# Side-chain chemistry of a minibinder against an RTX toxin-activating acyltransferase

A site that mixes hydrophobic side chains with charges, hydroxyls and exposed backbone poses a double problem: a binder must cover the nonpolar surface while finding partners for the polar groups it shields from water. The RTX toxin-activating lysine-acyltransferase from Alphaproteobacteria presents such a site, spread over helices, strands and loops.

Target sequence, possibly a single domain: MAETVQKSQAANKADTGGTTRPAPTVASVLGEICWLFSMTPSHRHFFMADLDWLVIPPVVRNQFRVYRDSKGRPVGLVLWAKLDEEAEQRLLSGSARLRPQDWDSGDRYWIIDVVDLSKGQRAKGMIEDMAKTALKDVVFKYHRTDSAGNRSVVSSDAL

Starting minibinder of 84 residues: MNIMIYLYQSSAERLLKKVDPGSDDYRELLAARALYRRLLAAAAENGDPDAAFDNEEGRRRLDRFVDVLFRLQHRYFGKRLGED

Here is the predicted structure of the unmutated complex.
């Protein structure tokens, strides 16, 4: 338990832009994520029961990044998964939900969720940062919402 | 790439396949979904779907749509939104 949490948190520590911070605990990360969700209209309908499939799996695997303002306050979040073919096909067919075990089931990288308290002003930059840091050595995909309100797939190698 | 937005869309699509197209439930779902999608489309111009809901009218429409989804998901599948 503690060893897995420490391993997962090391990547987030390295991503603080030269600011040294103590490694976060799972509880502290959950607190910041819940704070971000509470400030986001789409996420505030989230049930505590949903932590088991959406938040805890990527957090304990260190497949998340919290973005912060100059005062260190959380302002953004990226969650990503490493999917096998079956899980990826479920997403491509229109499912939004992952099983807890899907989050590191294979080598097909996807950004699953992006939260941005600046109402989209930072989201593109956060994706670009991910492409330069934690996901720099992989091709990853994510959904976008088009002008008709439909979702489409973007691949990082097409950017 | 807002997982909650996509969860709502997925739930609505599953319900539209299950609910009788001639029923009041179908009409209610279709109407709520149409309003929700128009708000998303308007906000997607800046790349943030949540911008559609960063005002009282948008939030009220989102809350109403989610309420419809929760009721119908339970009625037709016996599950809460986000459960297997």
């Amino acid at each position: 338990m503690a060893e897995t949490v420490q391993k997962s948190q090391a990547a987030n520590k390295a991503d603080t832009g030269g600011t040294t911070r103590p490694a976060p605990t799972v509880a502290s990360v959950l607190g910041e994520i819940c704070w971000l969700f509470s400030m986001t209209p789409s996420h505030r309908h989230f049930f505590m029961a949903d932590l088991d499939w959406l938040v805890i799996p990527p957090v304990v695997r260190n497949q998340f990044r919290v973005y912060r303002d100059s005062k260190g306050r959380p302002v953004g979040l990226v969650l990503w998964a490493k999917l096998d073919e079956e899980a990826e096909q479920r997403l491509l067919s229109g499912s939004a939900r992952l099983r807890p075990q899907d989050w590191d089931s294979g080598d097909r990288y996807w950004i699953i969720d992006v939260v941005d308290l600046s109402k989209g002003q930072r989201a593109k930059g956060m994706i670009e940062d991910m492409a330069k840091t934690a996901l720099k050595d992989v091709v990853f995909k994510y959904h976008r919402t088009d002008s008709a309100g439909n979702r489409s797939v973007v691949s990082s190698d097409a950017l | 790439m807002n997982i909650m937005i996509y969860l709502y869309q997925s739930s609505a699509e599953r319900l539209l396949k299950k609910v009788d197209p001639g029923s009041d439930d179908y009409r209610e779902l279709l109407a709520a979904r149409a309003l929700y999608r128009r708000l998303l489309a308007a906000a997607a111009e800046n790349g943030d779907p949540d911008a559609a809901f960063d005002n009282e009218e948008g939030r009220r429409r989102l809350d109403r749509f989610v309420d419809v989804l929760f009721r119908l998901q339970h009625r037709y599948f016996g599950k809460r939104l986000g459960e297997d």

Every complex described here is a model, and every outcome a prediction rather than a measurement. Each variant is made from and compared with the template, the best design so far. Mutated residues always belong to the binder, and the residues they contact to the target.

## N2D and L7A

Asn2, in the N-terminal loop, hydrogen-bonds to target Ser42, while Leu7 in helix 1 lies against Trp53 and Ala96. The variant is far inferior by the score. Asp2 bonds to Ser42 and His43 but sits near target Asp113, Ala7 only grazes Ala96, and binder Asp50 loses its bonds to Ser42. Charge repulsion and lost packing may both contribute.

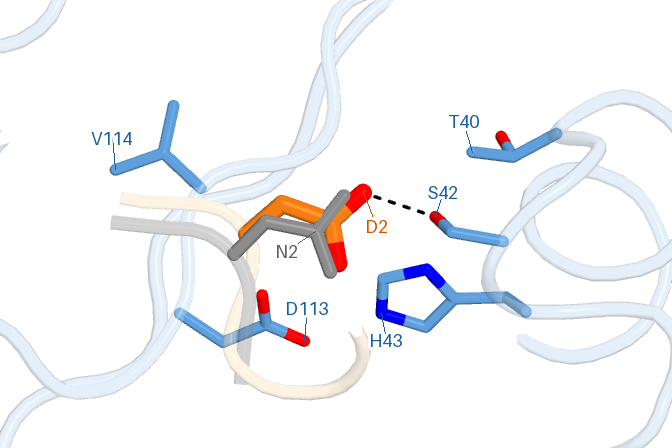
N2D is shown with the old side chain gray, the new one orange and target residues, including Ser42, His43 and Asp113, blue. Here and below, any dashes link polar atoms that lie close in one sampled model; the description keeps to bonds found in a majority of the models.

## M4R and A41Y

Met4 in helix 1 rests against target Ser42, His43 and Phe46, and Ala41 in helix 2 skims the Ser147–Gly149 loop. Together the mutations are expected to reduce affinity sharply. The variant cannot be placed reliably on the target, so its contacts are unknown. Either added charge or added bulk could be responsible.

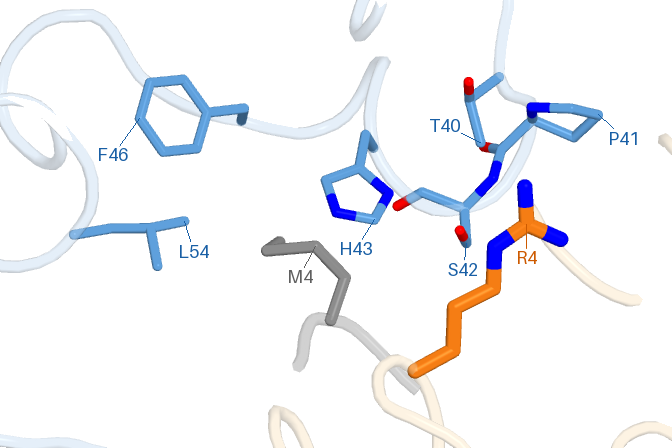
M4R is superimposed on the template's pose, near target Ser42, His43 and Phe46.

## L81F and E83R

In the C-terminal loop, Leu81 has no consistent partner and Glu83 hardly reaches target Arg97. The variant performs about equally in silico, and the template stays. Phe81 now meets target Phe47, while Arg83 remains peripheral. Gains and losses elsewhere may cancel.

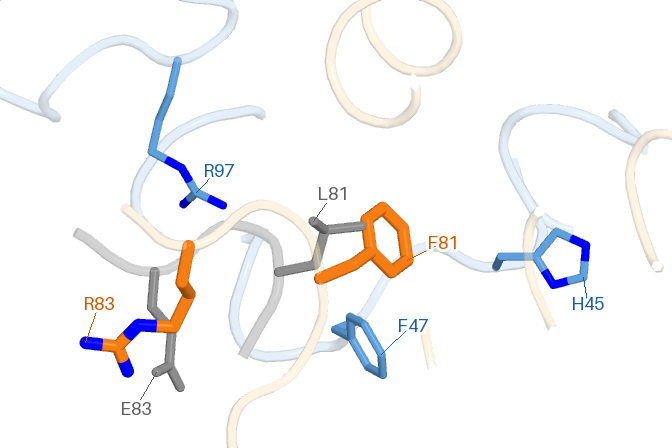
E83R and L81F appear beside target His45, Phe47 and Arg97.

## A41N and D63S

Ala41 borders the target's Ser147–Gly149 loop, and Asp63 in helix 3 lies against His45 and hydrogen-bonds to it. This pair underperforms in silico. Asn41 gains no firm contact, Ser63 scarcely reaches His45, and binder Ser10 loses its bond to the Gly94 backbone. The missing hydrogen bonds are a plausible cause.

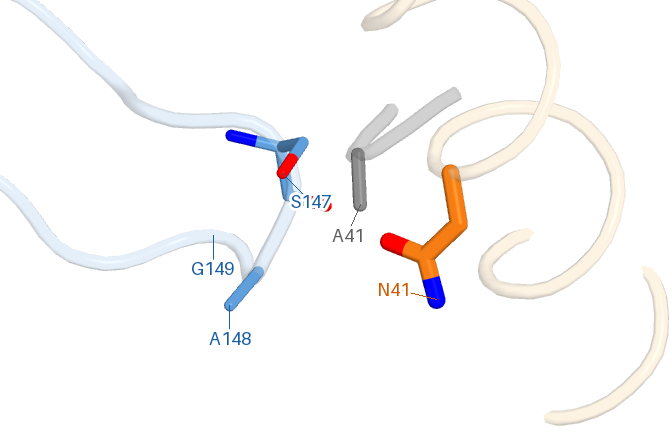
A41N is drawn with target Ser147, Ala148 and Gly149.

## Y6F and F70T

Tyr6 in helix 1 contacts target His143 and Arg151 and hydrogen-bonds to Thr145 and the His143 backbone. Phe70 in helix 3 leans on target Phe47. The variant is superior by the score and becomes the template.

Phe6 keeps His143 and Arg151 and adds Leu91, Gly94, Ser95 and Ala96. Thr70 has no lasting contact, binder Met1 rearranges, and binder Arg80 gains a salt bridge to target Asp50. Removing the hydroxyl may free the ring to settle against more nonpolar surface, although the two mutations' effects cannot be separated.

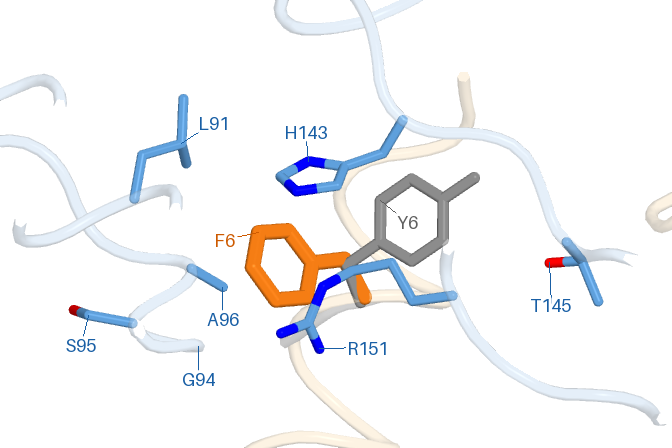
Y6F is shown among target Leu91, Gly94, Ala96, His143, Thr145 and Arg151.

## M4K and G82F

Met4 contacts target Ser42, His43 and Phe46, while Gly82 in the C-terminal loop bonds through its backbone to Arg97. A reduction in affinity is expected. Both new residues keep these contacts, but binder Ile3 loses Ala96 and binder Phe6 loses Leu91 and Gly94. Lysine can mimic methionine's shape, yet its charge may be costly to shield from water.

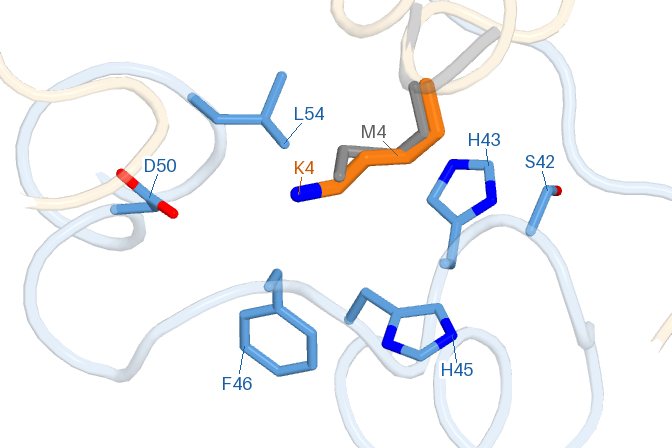
M4K appears with target Ser42, His43 and Phe46.

## R80Y and L81V

Arg80, in the C-terminal loop, lies on target Phe47 and pairs with target Asp50, though near the like charge of Arg97. Leu81 brushes Phe47. In silico, the variant underperforms by a wide margin. Neither new residue holds a contact, and binder Phe6 slips from Leu91, Gly94 and Ser95. Losing arginine's combination of charge and packing probably contributes.

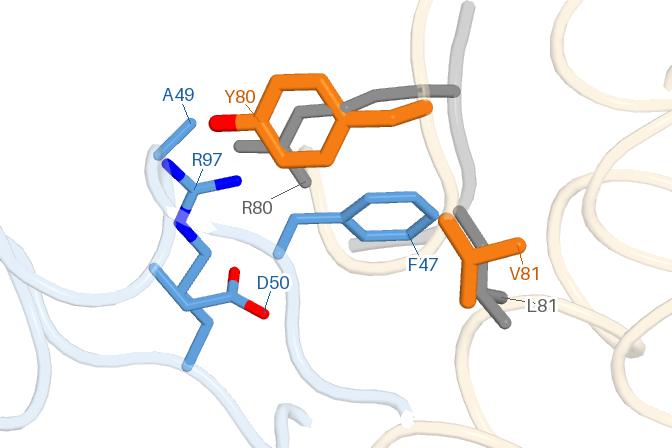
R80Y and L81V are drawn with target Phe47, Asp50 and Arg97.

## F6Y and D84G

Phe6 occupies the pocket between target Leu91, Gly94–Ala96, His143 and Arg151, and the terminal Asp84 touches Arg97. By the score, the variant is inferior. Tyr6 bonds to Thr145 but gives up the Leu91 side of the pocket, while Gly84 nearly loses Arg97. This supports a preference for phenylalanine, although D84G may share the cost.

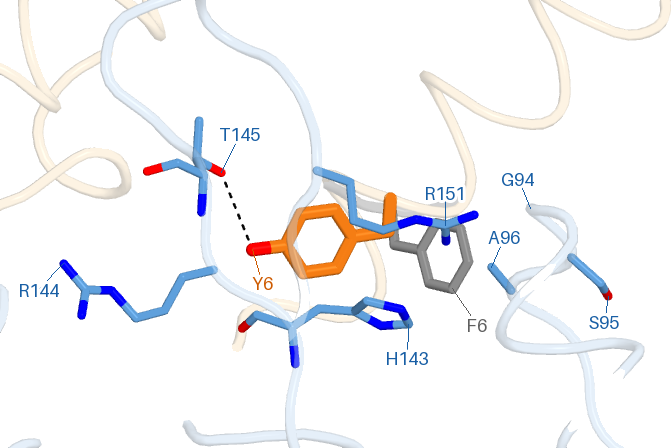
F6Y is shown near target Ala96, His143, Thr145 and Arg151.

## I5M and E83A

Ile5 in helix 1 makes only glancing contact with target Ser42 and Thr145, as Glu83 does with Arg97. Expected affinity is essentially unchanged, and neither mutation is kept. Met5 settles against Ser42, Ala83 stays marginal, and binder Gln9 loses its bond to the Gly149 backbone. Both positions seem fairly tolerant.

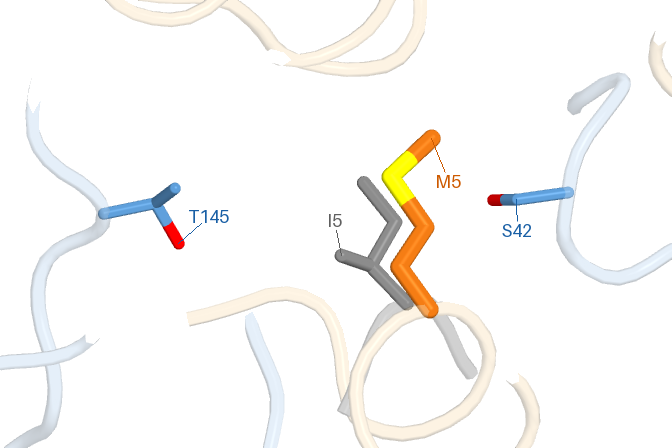
I5M appears with target Ser42 and Thr145.

## E13K and R59H

Glu13 in helix 1 just reaches target Arg151, and Arg59 in helix 3 grazes target Arg44. The score puts the variant about level with the template, which is retained. Lys13 has no stable partner, whereas His59 rests against Pro41 and Arg44. The added contacts may be worth little, or the charge reversal may offset them.

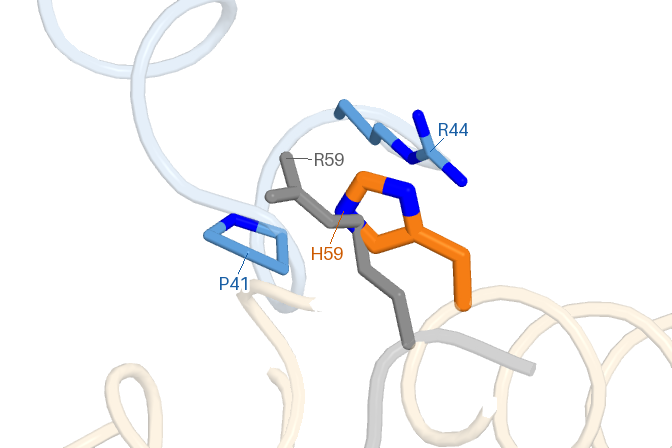
R59H is drawn beside target Pro41 and Arg44.

## N2F and V66I

Asn2 hydrogen-bonds to target Ser42, and Val66 in helix 3 sits against His45. The pair is expected to reduce affinity greatly. Ile66 preserves its contact, but Phe2 loses the bond and only skims Asp113 and Val114, while binder Met1 loses packing against Ile112 and His143. A bulky ring probably fits poorly where the small amide sat.

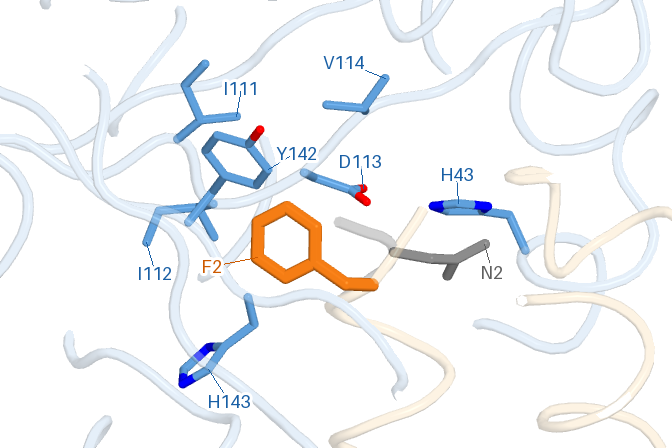
N2F is shown near target His43, Asp113 and Val114.

## F6H and L81P

Phe6 spans the pocket from target Leu91 to Arg151, while Leu81 lightly touches Phe47. The variant underperforms the template in silico. His6 hydrogen-bonds to Arg151 but retains packing only there and at Ala96, and Pro81 meets Phe47. The smaller, more polar ring seems to fill the pocket less well, though proline may also matter.

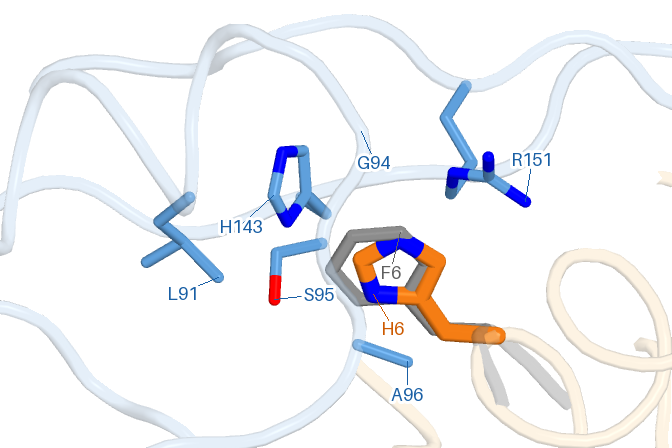
F6H appears among target Leu91, Ala96, His143 and Arg151.

## S10A and L81P

Ser10 in helix 1 hydrogen-bonds to the backbone of target Gly94, and Leu81 lies at the edge of Phe47. This combination proves far inferior by the score. Neither new residue keeps a contact, and binder Phe6 loses Leu91, Gly94 and Ser95. The serine hydroxyl may hold the target loop against that ring, but its role is not isolated from the proline's.

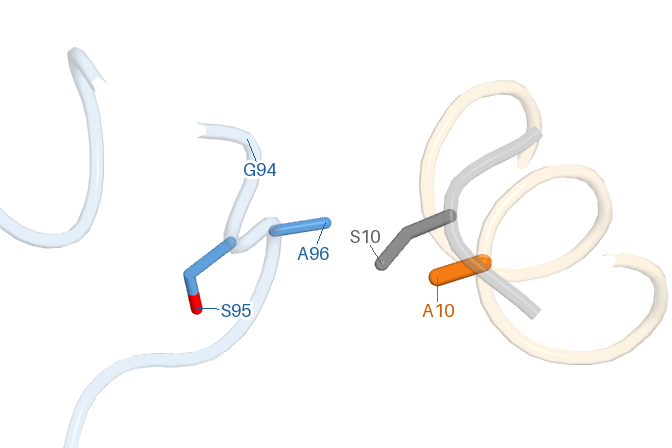
S10A is drawn with target Gly94, Ser95 and Ala96.

## P49E and D54Y

In the loop between helices 2 and 3, Pro49 has no regular partner, while Asp54 forms a salt bridge with target Lys119. The variant outperforms the template in silico, and both mutations are carried forward.

Glu49 hydrogen-bonds to the side chain and backbone of target Thr145. Tyr54 gives up the salt bridge but lies against both Pro41 and Lys119, and binder Met1 regains its backbone bond to His143. The carboxylate's new bonds and the ring's broad nonpolar face could each explain the gain.

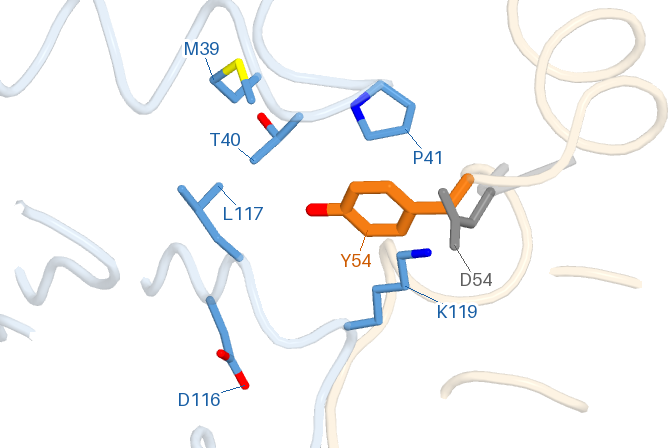
D54Y is shown near target Pro41, Leu117 and Lys119.

## L7Y and A44L

Leu7 in helix 1 now only brushes target Ala96, and Ala44 in helix 2 sits against Thr145. A large reduction in affinity is expected. Tyr7 reaches Trp53 and Ala96, and Leu44 keeps Thr145, but binder Arg37 loses its bond to Asn150 and binder Glu49 its bond to the Thr145 backbone. The extra bulk may displace these polar pairs.

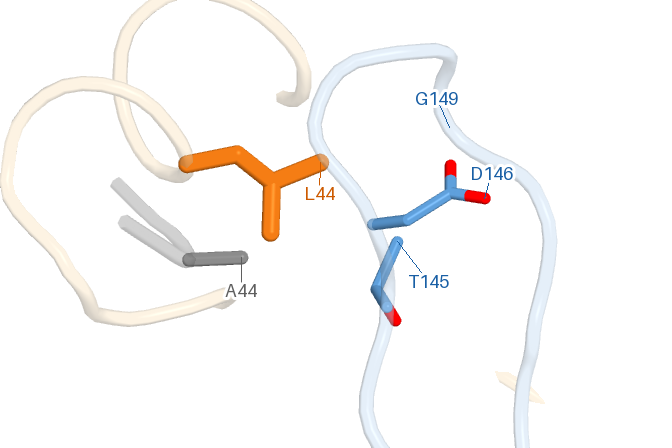
A44L appears beside target Thr145, Asp146 and Gly149.

## M4L and D50N

Met4 contacts target Ser42, His43 and Phe46. The binder's loop residue Asp50 touches Pro41 and bonds to the side chain and backbone of Ser42. The variant is inferior by the score. Leu4 retains only His43, and Asn50 leaves Ser42 to graze Val114. Leucine's shorter reach and the lost hydrogen bonds are both plausible causes.

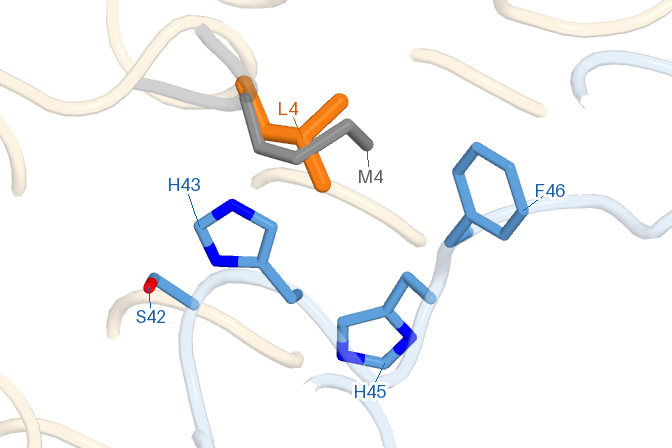
M4L is drawn with target Ser42, His43, His45 and Phe46.

## The resulting design

The best design carries Y6F, F70T, P49E and D54Y. It is far superior to the start by the score, and its interface is predicted with confidence.

Final sequence: MNIMIFLYQSSAERLLKKVDPGSDDYRELLAARALYRRLLAAAAENGDEDAAFYNEEGRRRLDRFVDVLTRLQHRYFGKRLGED

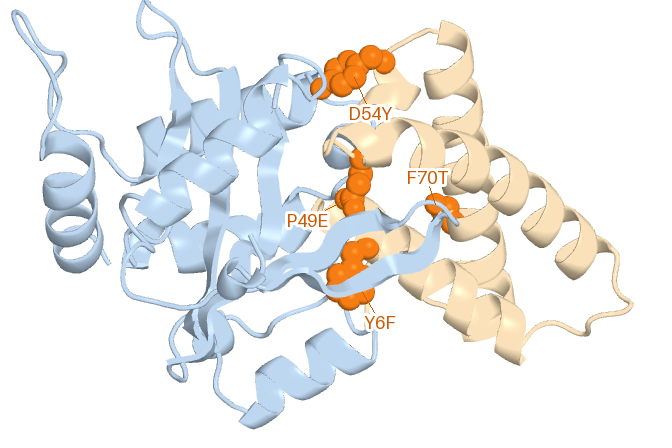
The whole final complex shows the target in pale blue, the binder in pale orange and the side chains changed from the start as orange spheres.

## What the target asks of a binder

The predictions favor an interface built around the binder's N-terminus and first helix. Met1 pairs with the backbone of target Val114 and His143, and Ile3 covers nonpolar surface. They prefer a small neutral amide at position 2, a long uncharged chain at 4, phenylalanine at 6 and a hydroxyl at 10. Because the mutations come in pairs, each preference is an inference.

Farther along the binder, the models favor Glu49 for target Thr145, Asp50 for target Ser42 and Asp63 for target His45. They also favor an aromatic ring at 54 against target Pro41 and Lys119, and arginine at 80 for target Phe47 and Asp50. Binder positions 5, 13, 59 and 83 appear more permissive.

The predictions discourage charge at binder positions 2 and 4, a bulky ring at 2, polar rings at 6 and enlarging 7 and 44 together. Added packing does not by itself improve predicted binding, particularly when existing hydrogen bonds are lost in exchange.